# Mutating a minibinder against a bacterial dUTPase

The starting design is a 67-residue minibinder of three helices, with no reliably predicted position on its target, the deoxyuridine 5'-triphosphate nucleotidohydrolase of Citrifermentans bemidjiense. All structures and outcomes here are computed rather than measured.

Target sequence: MGSLPVRIKRLRATPLPAYMTEHAAGVDLCASLSADFVLAPGERALVPTGLAIELPPGFEAQVRPRSGLALRHGIALVNSPGTIDADYRGEIGVILINLGSEPFTVSDGERIAQMVFARCERAEFIEVDELGDTARGAGGFGHTGR

Starting design: DNEFRKRARRLFFKAIEVEEGKDDKEKVLQELEKFKEYLKKEIEKGNFKANIYYEFIKALIEAVENL

This is the structural model for those sequences.
């Protein structure tokens, strides 16, 4: 019962992702930039990370906003949640948008997003004529009362 | 430019005020949760534009809860 092995390639000099605390749900992704740039209010930009990963089959990665950037600077992600499938080998990129009122400078090495790893299941469908009753019932979409 | 953005930004500024001690944490969390549920319903109806704000509001709630 160990950690999930994830192969990672650095495409440029960039920090490897790390969990910031023992119980952190995800690792921080850092910007990999040749020069800083300013993200004006309302503006969006693709921020490369300089990283590519290889997930084991049956797993995905999701890219999510950092709560600290959301609160302090109003930064959201356009591609949120951004799903990384197990067969994706391209550079991980994060599309930021500034919902705040002040310019935000994106600097090389700055933690810009969080990446979370999760198991995903493939369904095997078994067609039936009837479904079993549940407490949700048919009282609404996805809810039945029989 | 749209109603989702306007409402998300208003709540962002209220969250800043909670951090500064100028607004009520529990009240602002309730407003954030209400807007989150509204955005969730919009996503379920196929309004994909709400996804950006839904995830942003979830991040704000997490941040405010830790204040």
């Amino acid at each position: 019962m160990g950690s999930l092995p994830v192969r990672i390639k650095r495409l440029r000099a960039t920090p490897l992702p790390a969990y910031m605390t023992e119980h952190a749900a995800g690792v921080d992704l850092c910007a990999s930039l040749s020069a800083d740039f300013v993200l004006a209010p309302g503006e969006r930009a693709l921020v490369p990370t300089g990283l590519a990963i290889e997930l084991p089959p049956g797993f995905e990665a999701q890219v999510r906003p950092r709560s600290g950037l959301a609160l302090r600077h109003g930064i959201a992600l356009v591609n949120s949640p951004g799903t990384i499938d197990a067969d994706y080998r391209g550079e991980i990129g994060v599309i930021l948008i500034n919902l705040g009122s002040e310019p935000f400078t994106v600097s090389d090495g700055e933690r810009i997003a969080q990446m979370v790893f999760a198991r995903c299941e493939r369904a095997e469908f078994i067609e039936v004529d009837e479904l079993g009753d549940t407490a949700r019932g048919a009282g609404g979409f996805g809810h039945t009362g029989r | 430019d749209n109603e989702f953005r306007k409402r998300a930004r208003r709540l962002f500024f209220k969250a800043i005020e909670v951090e500064e001690g100028k607004d009520d944490k529990e009240k602002v969390l309730q407003e954030l949760e209400k807007f989150k549920e509204y955005l969730k319903k919009e996503i379920e109806k196929g309004n994909f534009k709400a996804n950006i704000y839904y995830e942003f509001i979830k991040a704000l709630i997490e941040a405010v809860e830790n204040l």

## Trial 1: E19Y/E44G/K58M

Q: Is E19Y/E44G/K58M worth making?

A: Not for binding; no change is expected. Each helix loses a charged side chain, but neither version settles into a clear pose. The starting design remains the running best.

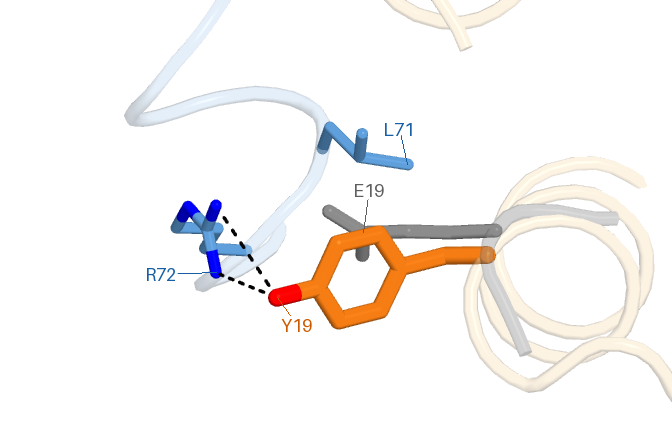
E19Y near target Leu71 and Arg72, with the old side chain gray, the new one orange and target residues blue. Dashes in these pictures mark polar contacts in a single prediction; only those that persist from model to model count as bonds in the text.

## Trial 2: I52V/L60I

Q: Does I52V/L60I strengthen binding?

A: No, predicted binding gets weaker. Both mutations keep their helix 3 positions hydrophobic, and without a dependable pose, contacts cannot explain the loss. Both are dropped.

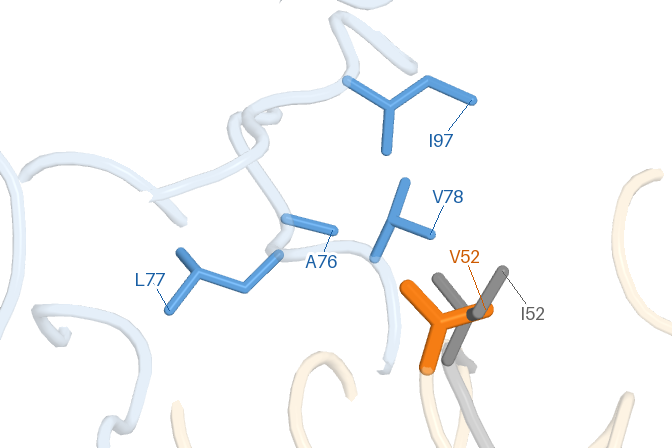
I52V with target Ala76, Leu77, Val78 and Ile97.

## Trial 3: E44G/K58M

Q: Would you expect E44G/K58M to help the binder engage?

A: No, modelled engagement seems unaffected. With or without E19Y, this pair leaves the binder's placement uncertain, and the starting design stays.

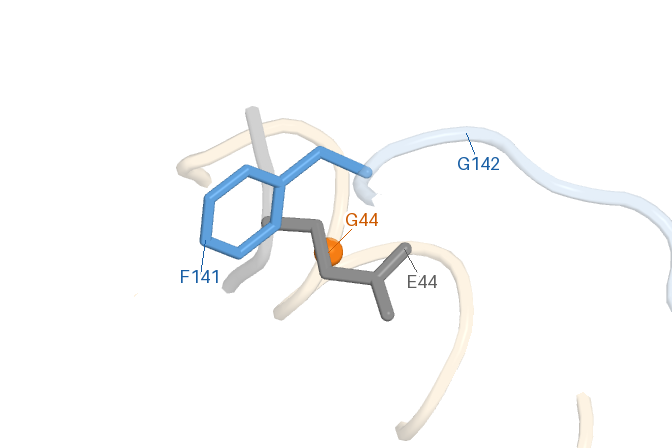
E44G with target Phe141 and Gly142.

## Trial 4: F12Y/K41R

Q: Should I worry about what F12Y/K41R does to binding?

A: No, it is predicted to enhance it, and a defined pose emerges. Tyr12 on binder helix 1 rests against target Leu71, His73, Gly74 and Gly100 and hydrogen-bonds to the Gly74 backbone. Binder Arg41, on helix 2, makes no lasting contact. The added hydroxyl may help seat the binder, though neither mutation is tested alone. Both carry forward.

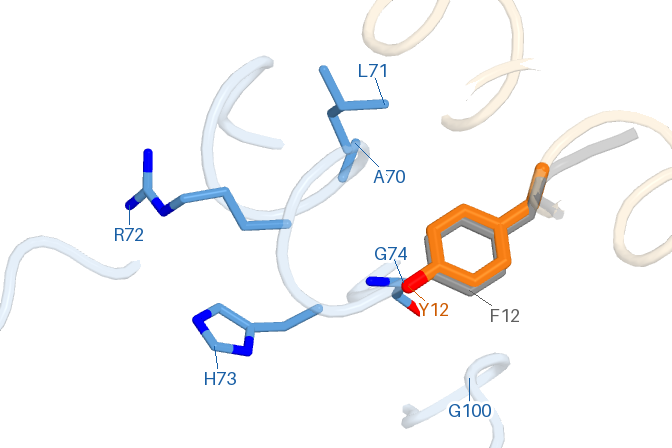
F12Y with target Ala70 through Gly74 and Gly100.

## Trial 5: Y12F/I16H/I52S

Q: Would Y12F/I16H/I52S hurt the binder's grip?

A: No, the predicted grip improves slightly. Binder Phe12 gives up the hydrogen bond but adds packing against target Ala70 and Arg72. His16, also on helix 1, grazes target Leu71 as isoleucine did, and now Arg72 too. On helix 3, Ser52 trades packing against target Val78 for a hydrogen bond to the Leu77 backbone, which plausibly suits a small polar side chain. This becomes the running best.

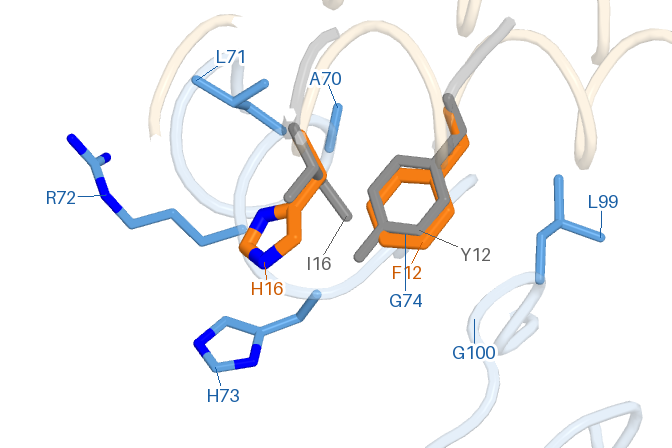
Y12F and I16H with target Ala70 through Gly74, Leu99 and Gly100.

## Trial 6: H16Y/N51A/A59L

Q: Is H16Y/N51A/A59L worth trying?

A: Probably not; binding is predicted to fall sharply, and the pose becomes uncertain. In the running best, binder His16 and Asn51 only brush the target, while Ala59 on helix 3 sits against target Ser67. Leucine may be too bulky there, although its effect is not isolated. Nothing is kept.

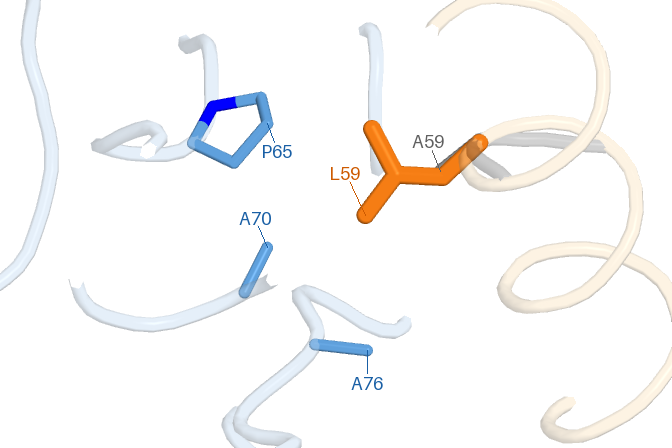
A59L with target Pro65, Ala70 and Ala76, the old binder laid onto the new pose.

## Trial 7: R9Q/E62H

Q: Does R9Q/E62H make binding stronger?

A: No, predicted binding is far weaker, with no clear placement left. Binder Arg9, on helix 1, normally lies against target Leu99 and hydrogen-bonds to the Leu99 and Gly100 backbone, while binder Glu62 meets target Ser67. The shorter glutamine may not reach that backbone, but either mutation could be responsible. Both are discarded.

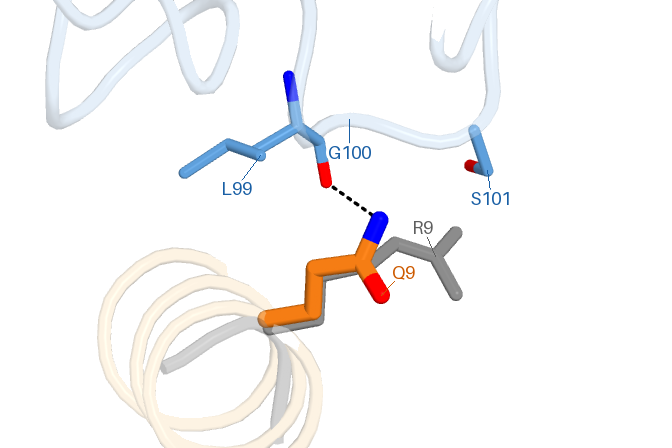
R9Q with target Leu99, Gly100 and Ser101.

## Trial 8: R9V/L60W/E62L

Q: Should R9V/L60W/E62L help the binder engage?

A: No, it is expected to hinder engagement greatly, and no reliable pose remains. Valine cannot form binder Arg9's side-chain hydrogen bonds, and tryptophan may overfill the spot where binder Leu60 meets target Ala70 and Leu71. Binder Glu62, beside target Ser67, is also replaced, so the cause is unresolved. The running best stands.

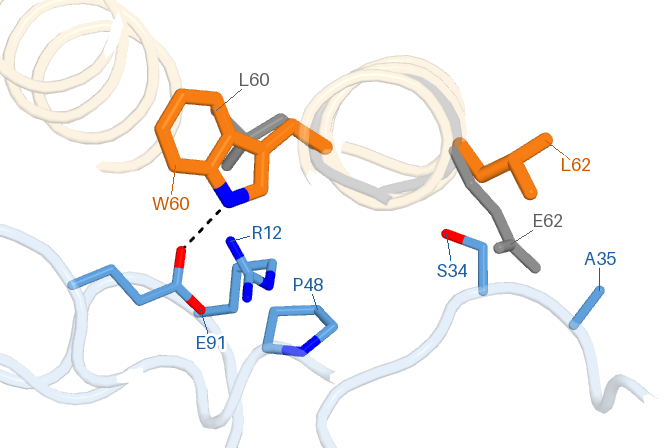
L60W and E62L with target Arg12, Ser34, Ala35, Pro48 and Glu91, the old binder laid onto the new pose.

## Trial 9: F12Q/H16Y/Y53V

Q: Is F12Q/H16Y/Y53V any cause for concern?

A: No, it seems to leave predicted binding alone. Binder Gln12 replaces broad aromatic packing with a hydrogen bond to the target's Leu71 backbone and contact with Gly74. Binder Tyr16 touches as lightly as histidine did. Binder Val53 loses tyrosine's contact with target Leu99, while binder Arg5 gains one with target Ile97. Gains and losses may cancel, and the mutations are not adopted.

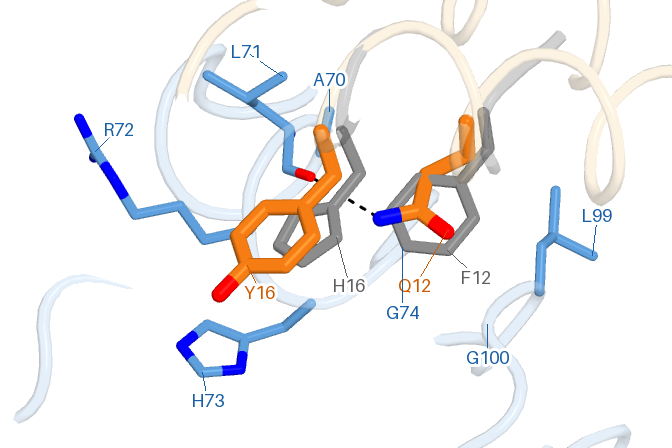
F12Q and H16Y with target Ala70 through Gly74, Leu99 and Gly100.

## Trial 10: E26Q/N51A/A63G

Q: Would E26Q/N51A/A63G loosen the binder's hold?

A: Yes, it weakens modelled binding. Gly63 on binder helix 3 only skims target Ser67 and Leu71, where alanine packed, and binder Phe12 and Glu19 also lose their packing against Leu71. Binder position 26 stays off the interface and 51 stays marginal. Thinner coverage of target Leu71 may contribute in this combination, which is dropped.

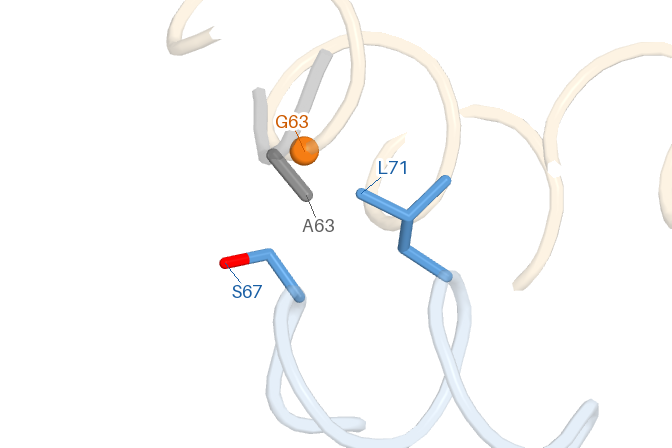
A63G with target Ser67 and Leu71.

## Trial 11: R9M/R41S/F56H

Q: Would R9M/R41S/F56H be worthwhile?

A: Probably not; a large fall in binding is predicted, and the binder has no settled position. Phe56 on helix 3 had covered target Ala70, Gly74, Ile75, Ala76 and Leu99, a nonpolar patch that probably suits histidine less well. Methionine also lacks binder Arg9's hydrogen-bond donors, whereas binder Arg41 had no stable contact to lose. None is retained.

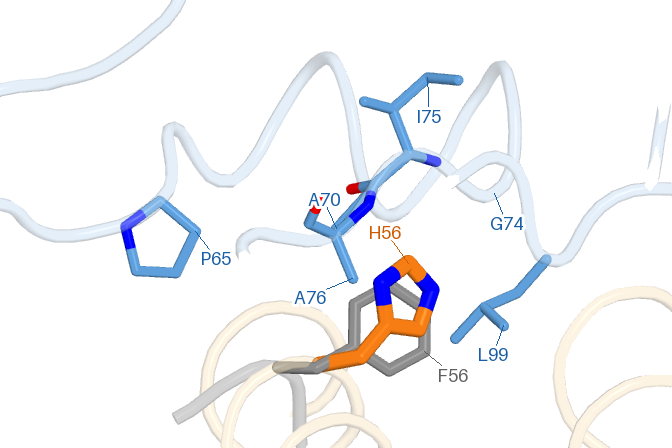
F56H with target Pro65, Ala70, Gly74 through Ala76 and Leu99.

## Trial 12: E17D/E19Y/A63G

Q: Does E17D/E19Y/A63G strengthen binding?

A: Yes, predicted binding strengthens greatly. Tyr19 on binder helix 1 gives up glutamate's salt bridge to target Arg72 but still lies against Leu71 and Arg72. Binder His16 now packs against that arginine and hydrogen-bonds to the target's Leu71 backbone. Binder Gly63 again makes only faint contact, and Asp17 has no steady partner.

Glycine may let helix 1 settle differently when tyrosine is present, but no mutation can be credited alone: E19Y and A63G each appeared earlier in combinations that brought no gain. All three join the running best.

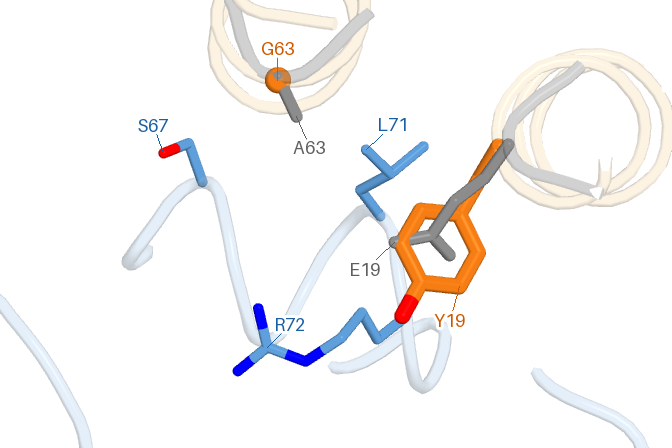
E19Y and A63G with target Ser67, Leu71 and Arg72.

## Trial 13: K6R/Q30R/E33R

Q: Would you expect K6R/Q30R/E33R to aid engagement?

A: No, computed engagement is about the same. These positions on helices 1 and 2 make no persistent target contact before or after, which probably explains why the arginines matter little. They are left out.

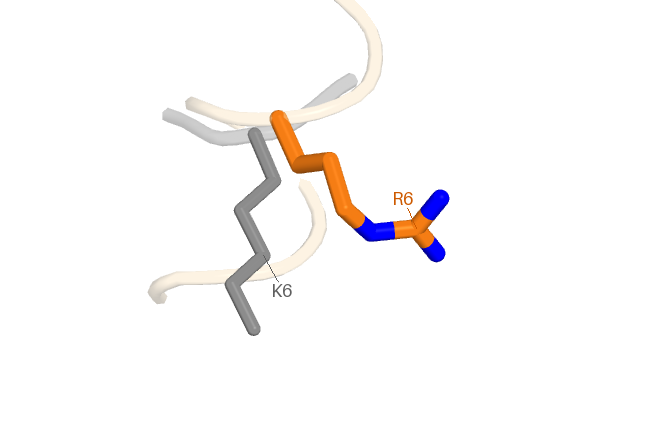
K6R, with no target residue close enough to draw.

## Trial 14: Y19E/S52I/G63A

Q: Should I worry about what Y19E/S52I/G63A does to binding?

A: Yes, binding is predicted to worsen greatly. Binder Ile52 rests on target Val78, but serine's hydrogen bonds, which by now reach the backbone of target Leu77, Asn79 and Ser80, are gone. Binder Glu19 regains its salt bridge and Ala63 its packing, while His16 loses its hold on target Leu71 and Arg72. The restored contacts apparently cannot offset those lost, and the running best is unchanged.

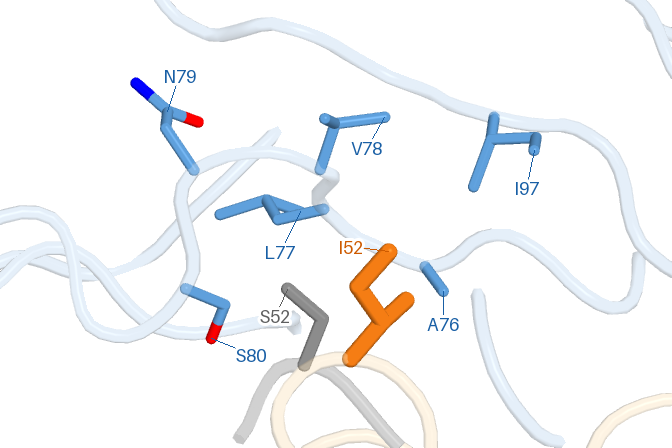
S52I with target Ala76 through Ser80 and Ile97.

## Trial 15: G63T/V64K/L67M

Q: Would G63T/V64K/L67M hurt the binder's grip?

A: Yes, the predicted grip is far weaker. Binder Thr63 presses against target Ser67 and Leu71, but binder Lys64 loses valine's light touch on Leu71, and the terminal Met67 only brushes it where leucine packed. Binder His16 and Ser52 also lose hydrogen bonds to target Leu71 and Asn79, respectively. The altered helix end may shift the whole binder. These mutations are dropped.

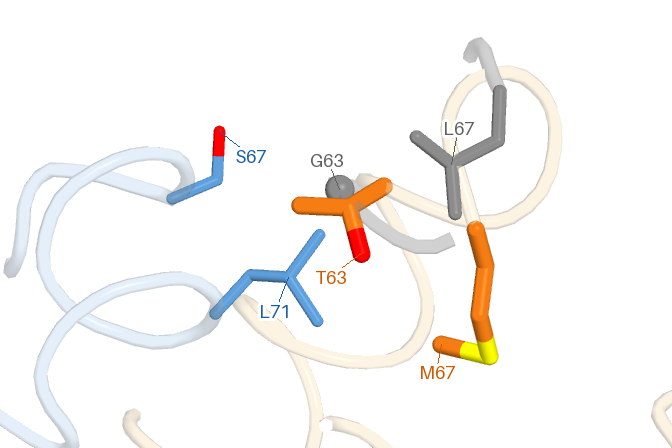
G63T and L67M with target Ser67 and Leu71.

## What this target wants

The overall best comes from trial 12. It carries I16H/E17D/E19Y/K41R/I52S/A63G and is predicted to bind far better than the start, with moderate confidence in its interface.

Final design: DNEFRKRARRLFFKAHDVYEGKDDKEKVLQELEKFKEYLKREIEKGNFKANSYYEFIKALIEGVENL

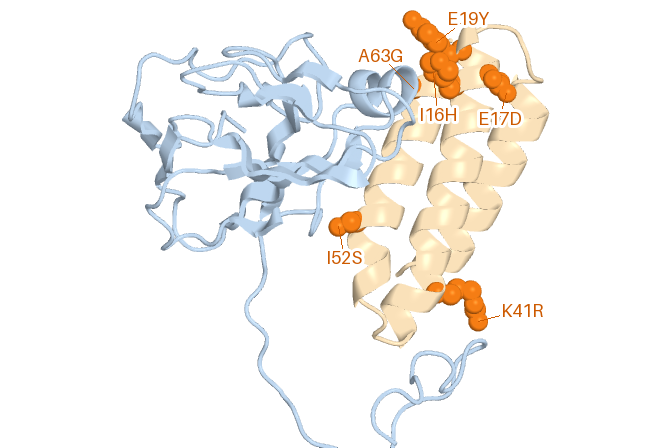
The final complex, with the target pale blue, the binder pale orange and side chains that differ from the start as orange spheres.

The predictions favor hydrogen bonds to the target's backbone: from a long binder Arg9 to Leu99 and Gly100, from binder His16 to Leu71, and from a small binder Ser52 to Leu77, Asn79 and Ser80. They also favor aromatic packing, with binder Phe56 over the patch around target Ile75 and binder Tyr19 against target Leu71 and Arg72. Binder Phe12 contributes too, though glutamine is tolerated in one combination.

Binder Leu60 and Leu67 add hydrophobic cover for target Leu71, alongside small residues at binder positions 59 and 63. Binder Glu44 and Glu55 form salt bridges with target Arg136 and Arg64, though neither is tested in this pose.

Because the mutations come in groups, the cautions are inferences. The predictions disfavor replacing binder Arg9, Phe56 or Glu62, returning position 52 to isoleucine, and adding bulk at 59, 60 or 63. Extra arginines away from the interface bring no predicted benefit.